# Nanobody substitutions against a DUF1292 protein

The target is a DUF1292 domain-containing protein from Metamycoplasma hyosynoviae, or possibly one domain of it. Its binding site consists mainly of strands and adjoining loops.

Target sequence: MEEQEKINIYTEDRKIIIGNNEHKAEFYVMFSIIEANVEYLTVTNGKNLFLVLKDDEKASEYVVVENEDENLVFEDLITEFLENNDVKVIDDPNTQLLTIFKSQQVEE

Starting nanobody: QVQLQESGGGLVQAGGSLRLSCVASGRTIEDDFMVWFRQAPGKERKFVAAIYDETKFYAESVKGRFTISRDNAKNTVHLQMNSLKPEDTAVYYCHSNDIFSGDQYWGKGTQVTVSS

All structures and binding outcomes here come from computer prediction, not from laboratory measurement.

Numbering is sequential along each chain, without an antibody scheme, and residues are the binder's unless marked as the target's. Each design is compared with the working design, the best so far, initially the starting nanobody.

## Design 1: Phe57Asp and Phe100Leu

Problem: What follows from replacing these rings in binding loops CDR2 and CDR3?

Solution: Computed binding goes down sharply, and no reliable pose emerges. Phe57 ordinarily rests against target Ile18, Leu51, Leu53, Tyr62 and Val64. A charge probably suits this hydrophobic patch poorly, though Phe100Leu may contribute.

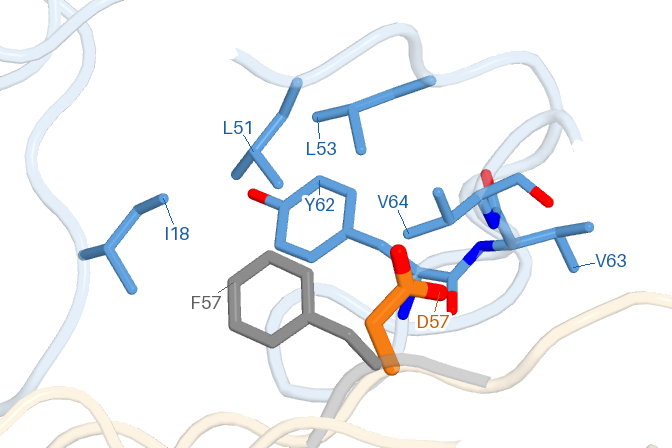
Phe57Asp, overlaid on the earlier pose near target Ile18, Leu51 and Tyr62, with the old side chain gray, the new orange and target residues blue. The close-ups each come from a single predicted structure, whose polar contacts are dashed; the text follows the consensus of the predictions, so the two can differ.

## Design 2: Lys56Leu and Phe57Trp

Problem: How does a more hydrophobic CDR2 fare?

Solution: It is strongly disfavored by the calculation, and its placement is uncertain. Tryptophan may be too bulky for the patch, or leucine may disturb the backbone hydrogen bonds that Lys56 makes with target Ser60 and Tyr62.

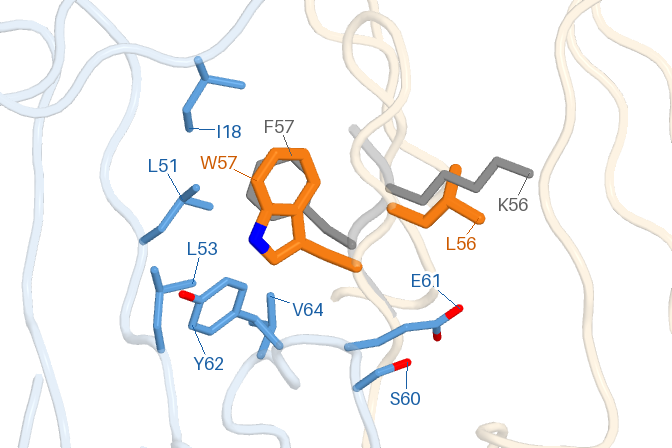
Lys56Leu and Phe57Trp near target Leu53, Ser60 and Tyr62.

## Design 3: Ala59Ile and Phe100Tyr

Problem: What does enlarging one side chain each in CDR2 and CDR3 do?

Solution: Computed binding goes up, making this the working design. Residue 59 still touches target Glu66, and residue 100 keeps its backbone hydrogen bond to target Lys47. Isoleucine may pack more fully, but the unchanged contacts credit neither substitution.

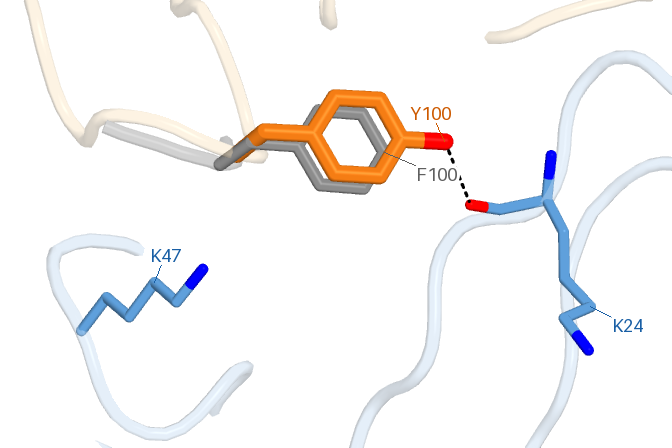
Phe100Tyr beside target Lys24 and Lys47.

## Design 4: Thr55Pro and Asn97Gln

Problem: What happens with proline in CDR2 and a longer amide in CDR3?

Solution: The design is predicted to bind more weakly. Residue 55 keeps target Ile18 but trades target Tyr62 for Gly19. Gln97 bonds to the backbone of target Asn48 and loses Asn97's contact with target Leu49, which Ile99 picks up. CDR1 also loses contacts with target His23 and Phe27, suggesting a wider shift.

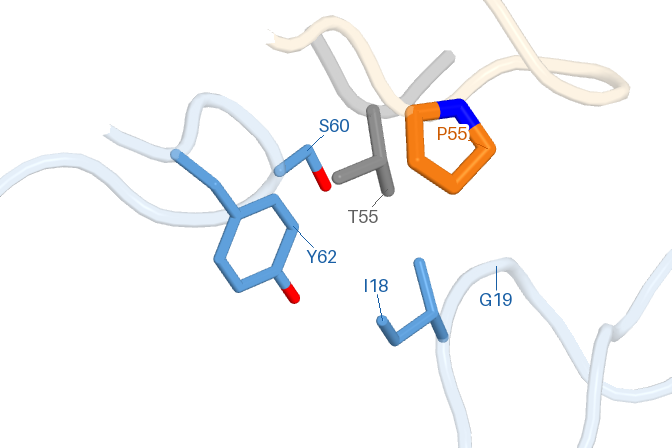
Thr55Pro near target Ile18, Gly19 and Tyr62.

## Design 5: Tyr58Glu and Gly102Gln

Problem: How do these polar replacements in CDR2 and CDR3 fare?

Solution: Computed binding falls steeply, leaving no dependable pose. Tyr58 normally lies against target Glu61, which could repel glutamate, and pairs its backbone with target Tyr62 and Val64. Gly102 bonds through its backbone to target Asn48 and may have no room for a side chain.

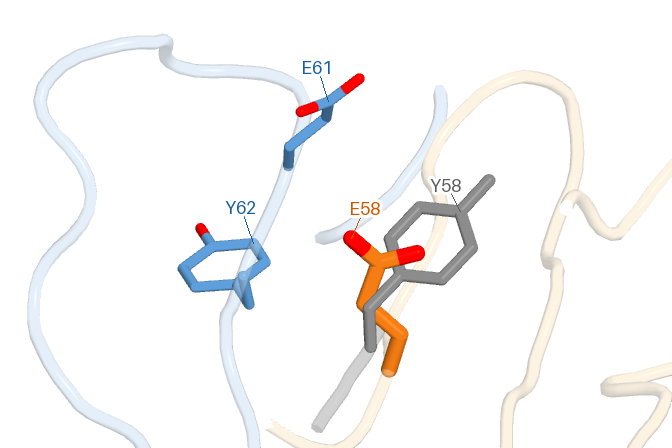
Tyr58Glu beside target Glu61 and Tyr62.

## Design 6: Asn97Glu and Tyr100Lys

Problem: What do two opposite charges in CDR3 do?

Solution: The calculation strongly disfavors them. Hydrogen bonds to target Asn48 and Lys47 persist, although Tyr58 loses touch with target Glu61. These contacts explain little; holding a charge against hydrophobic target Leu49 at position 97, or losing the ring at 100, may be costly.

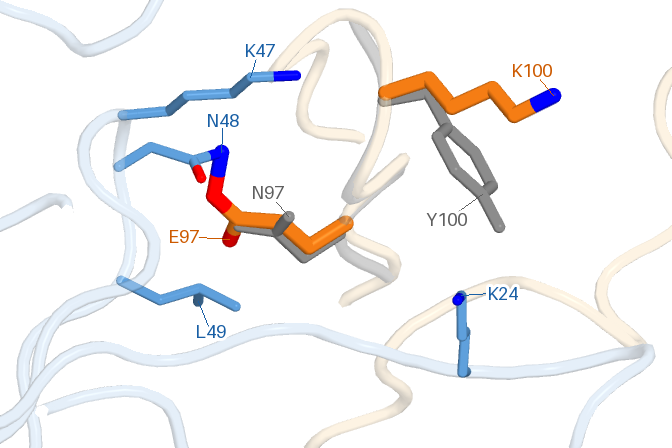
Asn97Glu and Tyr100Lys near target Lys47, Asn48 and Leu49.

## Design 7: Ile59Leu and Tyr100Asp

Problem: What comes of an isomer swap in CDR2 and an acid in CDR3?

Solution: Much weaker binding is predicted. Both positions keep their partners, target Glu66 and Lys47, and Glu60 even adds packing against target Lys54. The contacts do not account for the drop.

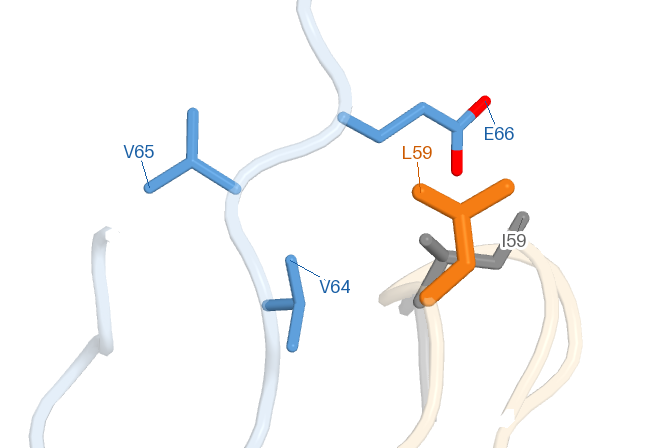
Ile59Leu near target Val64 and Glu66.

## Design 8: Thr55Lys and Ile59Ala

Problem: How does CDR2 respond to lengthening one side chain and shortening another?

Solution: Computed binding drops heavily, and the pose becomes uncertain. Ala59 is compatible with the starting pose, so suspicion falls on lysine, which may fit poorly where compact threonine meets target Ile18 and Tyr62.

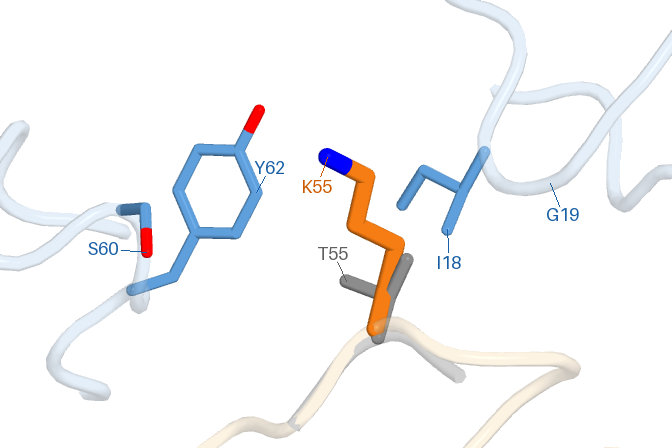
Thr55Lys near target Ile18 and Tyr62.

## Design 9: Asp31Glu and Ile59Leu

Problem: What do these conservative substitutions in CDR1 and CDR2 do?

Solution: The design is predicted to bind far more weakly. Glu31 touches target His23 without Asp31's hydrogen bond. Leu59 stays on target Glu66, but nearby Phe57 loses target Val64. Both designs with Leu59 fare badly, hinting that isoleucine's shape matters.

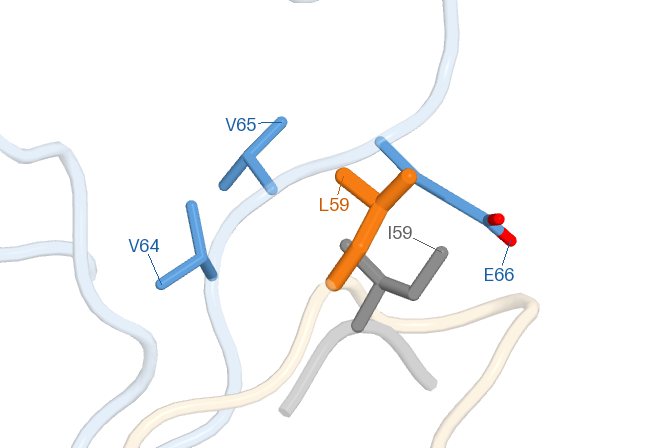
Ile59Leu beside target Val64, Val65 and Glu66.

## Design 10: Phe57Pro and Tyr58His

Problem: What follows from replacing both neighboring aromatics in CDR2?

Solution: The pair is heavily disfavored by the calculation, with no trustworthy pose. Proline removes the ring from the hydrophobic patch and may distort the backbone pairing with target Tyr62 and Val64. Histidine's share is unknown.

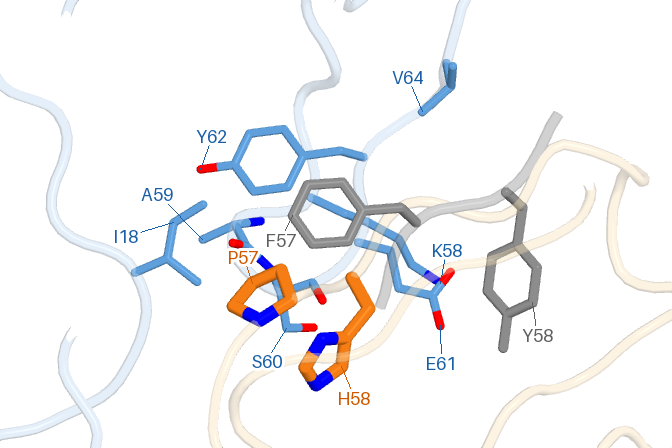
Phe57Pro and Tyr58His, overlaid on the earlier pose near target Ile18, Glu61 and Tyr62.

## Design 11: Phe57His and Ile59Ser

Problem: How do a polar ring and a small hydroxyl side chain fare in CDR2?

Solution: Computed binding goes far down, again without a settled pose. Histidine probably matches target Leu51, Leu53 and Val64 less well than phenylalanine, while serine offers less surface to target Glu66.

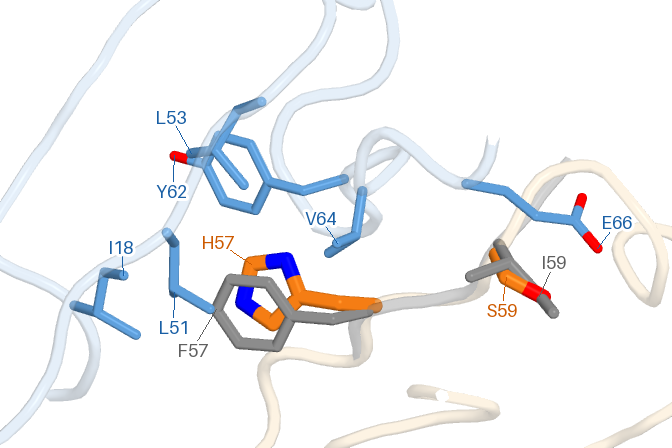
Phe57His and Ile59Ser, overlaid on the earlier pose near target Leu51, Val64 and Glu66.

## Design 12: Ile59Ala and Gln104Glu

Problem: What happens when alanine returns to CDR2 and CDR3 gains an acid?

Solution: Predicted binding is much weaker. Ala59 still meets target Glu66, and binder residue 104 still only grazes target Asn48 and Gln104. The contacts give no explanation, though added negative charge may be unwelcome on this acidic target.

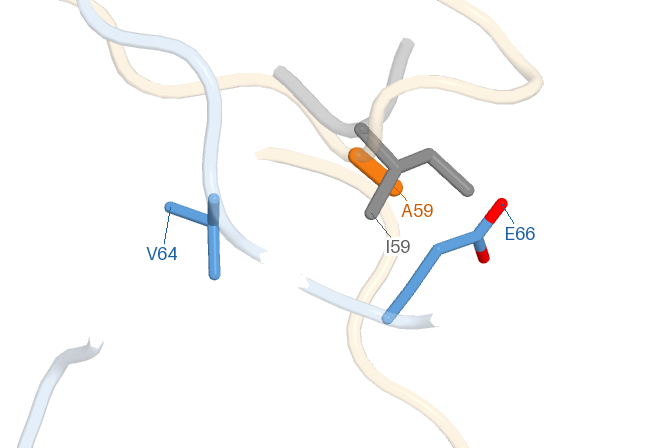
Ile59Ala near target Val64 and Glu66.

## Design 13: Asp31Asn and Lys56Phe

Problem: What does removing a charge from each of CDR1 and CDR2 do?

Solution: Computed binding declines sharply. Asn31 preserves the hydrogen bond to target His23, but Phe56 makes no lasting contact, losing the backbone bonds to target Ser60 and Tyr62. That loss is a plausible cause, though Glu30 and Asp53 also lose target His23 and Gly19, respectively.

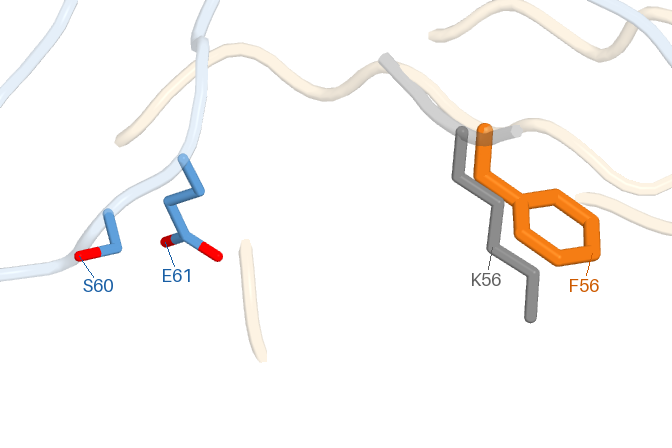
Lys56Phe near target Ser60 and Glu61.

## Design 14: Ile99Phe and Tyr100Phe

Problem: How do adjacent phenylalanines in CDR3 fare?

Solution: The design is predicted to bind more tightly and becomes the working design. Ile99 packs only against target Ala25, whereas Phe99 also reaches target Glu26, Phe27, Asn45 and Leu49, and its backbone bond moves from target Lys47 to Asn45. Phe100 keeps its bond to target Lys47 and adds target Ala25. The broader packing plausibly outweighs Tyr52's lost bond to target Lys24.

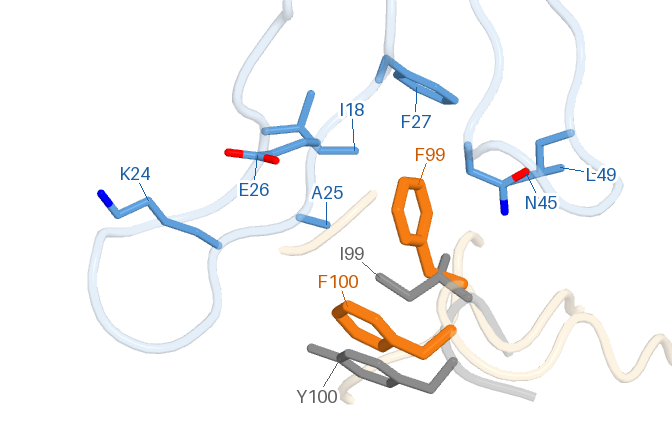
Ile99Phe and Tyr100Phe near target Ala25, Phe27 and Leu49.

## Design 15: Thr55Lys and Asn97His

Problem: What do lysine in CDR2 and histidine in CDR3 do together?

Solution: They are strongly disfavored by the calculation. Lys55 retains its packing partners but lacks the hydrogen bond that Thr55 now makes to the backbone of target Gly19, perhaps part of the cost. His97 keeps target Asn48 and Leu49.

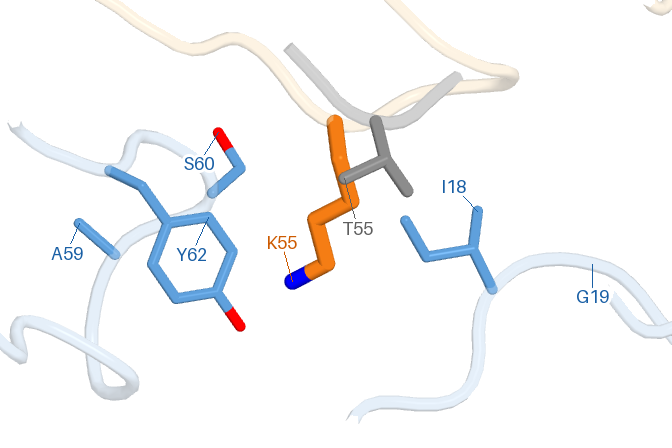
Thr55Lys near target Ile18, Gly19 and Tyr62.

## Design 16: Phe99Ile and Gln104Glu

Problem: What follows when CDR3 regains isoleucine and adds an acid?

Solution: Computed binding goes down a long way. Ile99 reaches only target Ala25 and Leu49, and Thr55 loses target Gly19 and Ser60. This supports a role for the ring at 99, but Glu104, though hardly in contact, appears in both this loss and design 12.

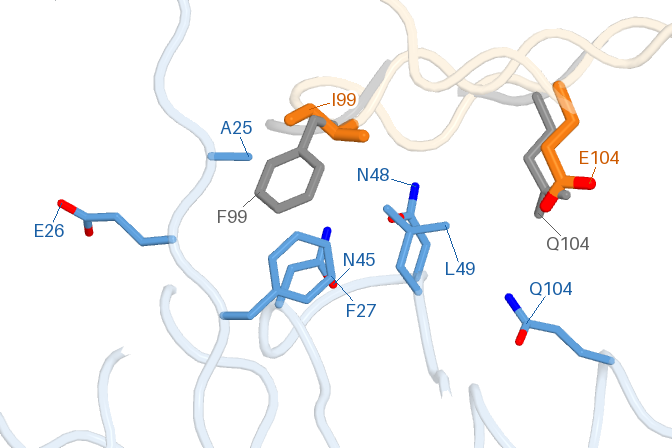
Phe99Ile and Gln104Glu near target Phe27, Asn48 and Leu49.

## Design 17: Tyr58Phe and Phe100Gln

Problem: What happens when CDR2 loses a hydroxyl and CDR3 a ring?

Solution: Weaker binding is predicted. Phe58 preserves tyrosine's contacts, while Gln100 leaves target Ala25 and cedes the backbone bond with target Lys47 to Phe99. Thr55 and Asn97 also lose contacts. Position 100 seems the likelier cause.

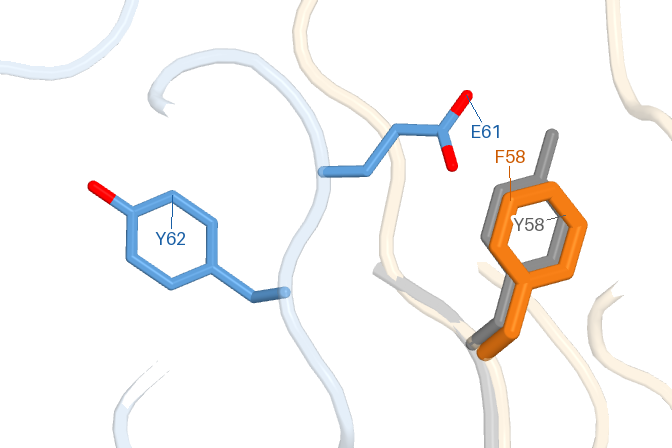
Tyr58Phe beside target Glu61 and Tyr62.

## Design 18: Asp31Leu and Tyr52Gln

Problem: How do a hydrophobic residue in CDR1 and an amide in CDR2 fare?

Solution: Computed binding goes down. Leu31 packs against target His23, which Asp31 now only brushes. Gln52 keeps target Ile18 and Ala25 but loses tyrosine's contact with target Gly19 and its bond to the target His23 backbone, which may explain the decline.

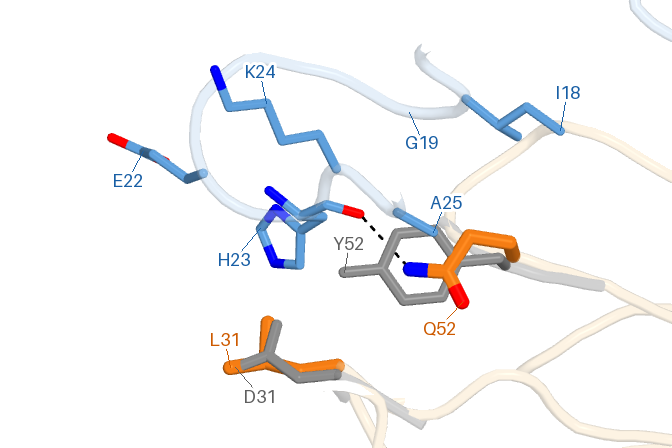
Tyr52Gln and Asp31Leu near target Gly19, His23 and Ala25.

## What the target wants from a binder

The best overall is design 14, predicted to bind far more tightly than the start, with a confidently modelled interface. It carries Ala59Ile and Ile99Phe, with residue 100 back at phenylalanine.

Final nanobody: QVQLQESGGGLVQAGGSLRLSCVASGRTIEDDFMVWFRQAPGKERKFVAAIYDETKFYIESVKGRFTISRDNAKNTVHLQMNSLKPEDTAVYYCHSNDFFSGDQYWGKGTQVTVSS

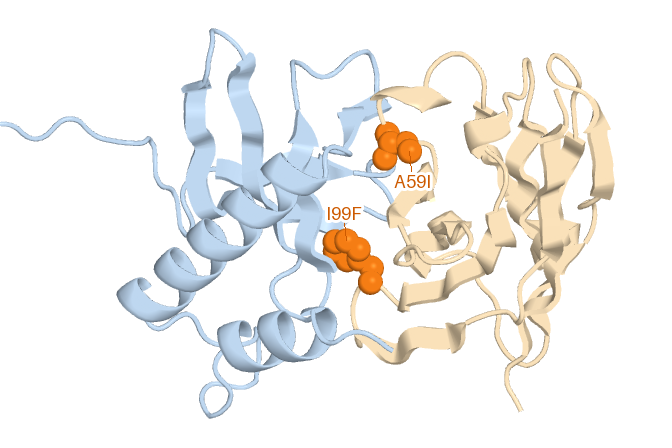
The final complex, with the target pale blue, the binder pale orange and side chains differing from the start as orange spheres.

Because every design changes two positions, individual preferences remain inferences. The predictions favor phenylalanine at 57, on the hydrophobic patch around target Leu51 and Val64, and at 99, over target Ala25, Phe27 and Leu49. They also favor aromatic rings at 52, 58 and 100, isoleucine at 59, compact polar Thr55 and Asn97, and intact backbone bonds from Lys56, Tyr58 and Gly102. The framework supplies modelled salt bridges, unvaried here, from Lys46 to target Glu68 and from Glu60 to target Lys54.

The predictions argue against replacing Phe57, even with another ring, against hydrophobic residues at 56, and against lysine or proline at 55. They likewise disfavor larger side chains at 97, charges at 100 and acids at 58 or 104.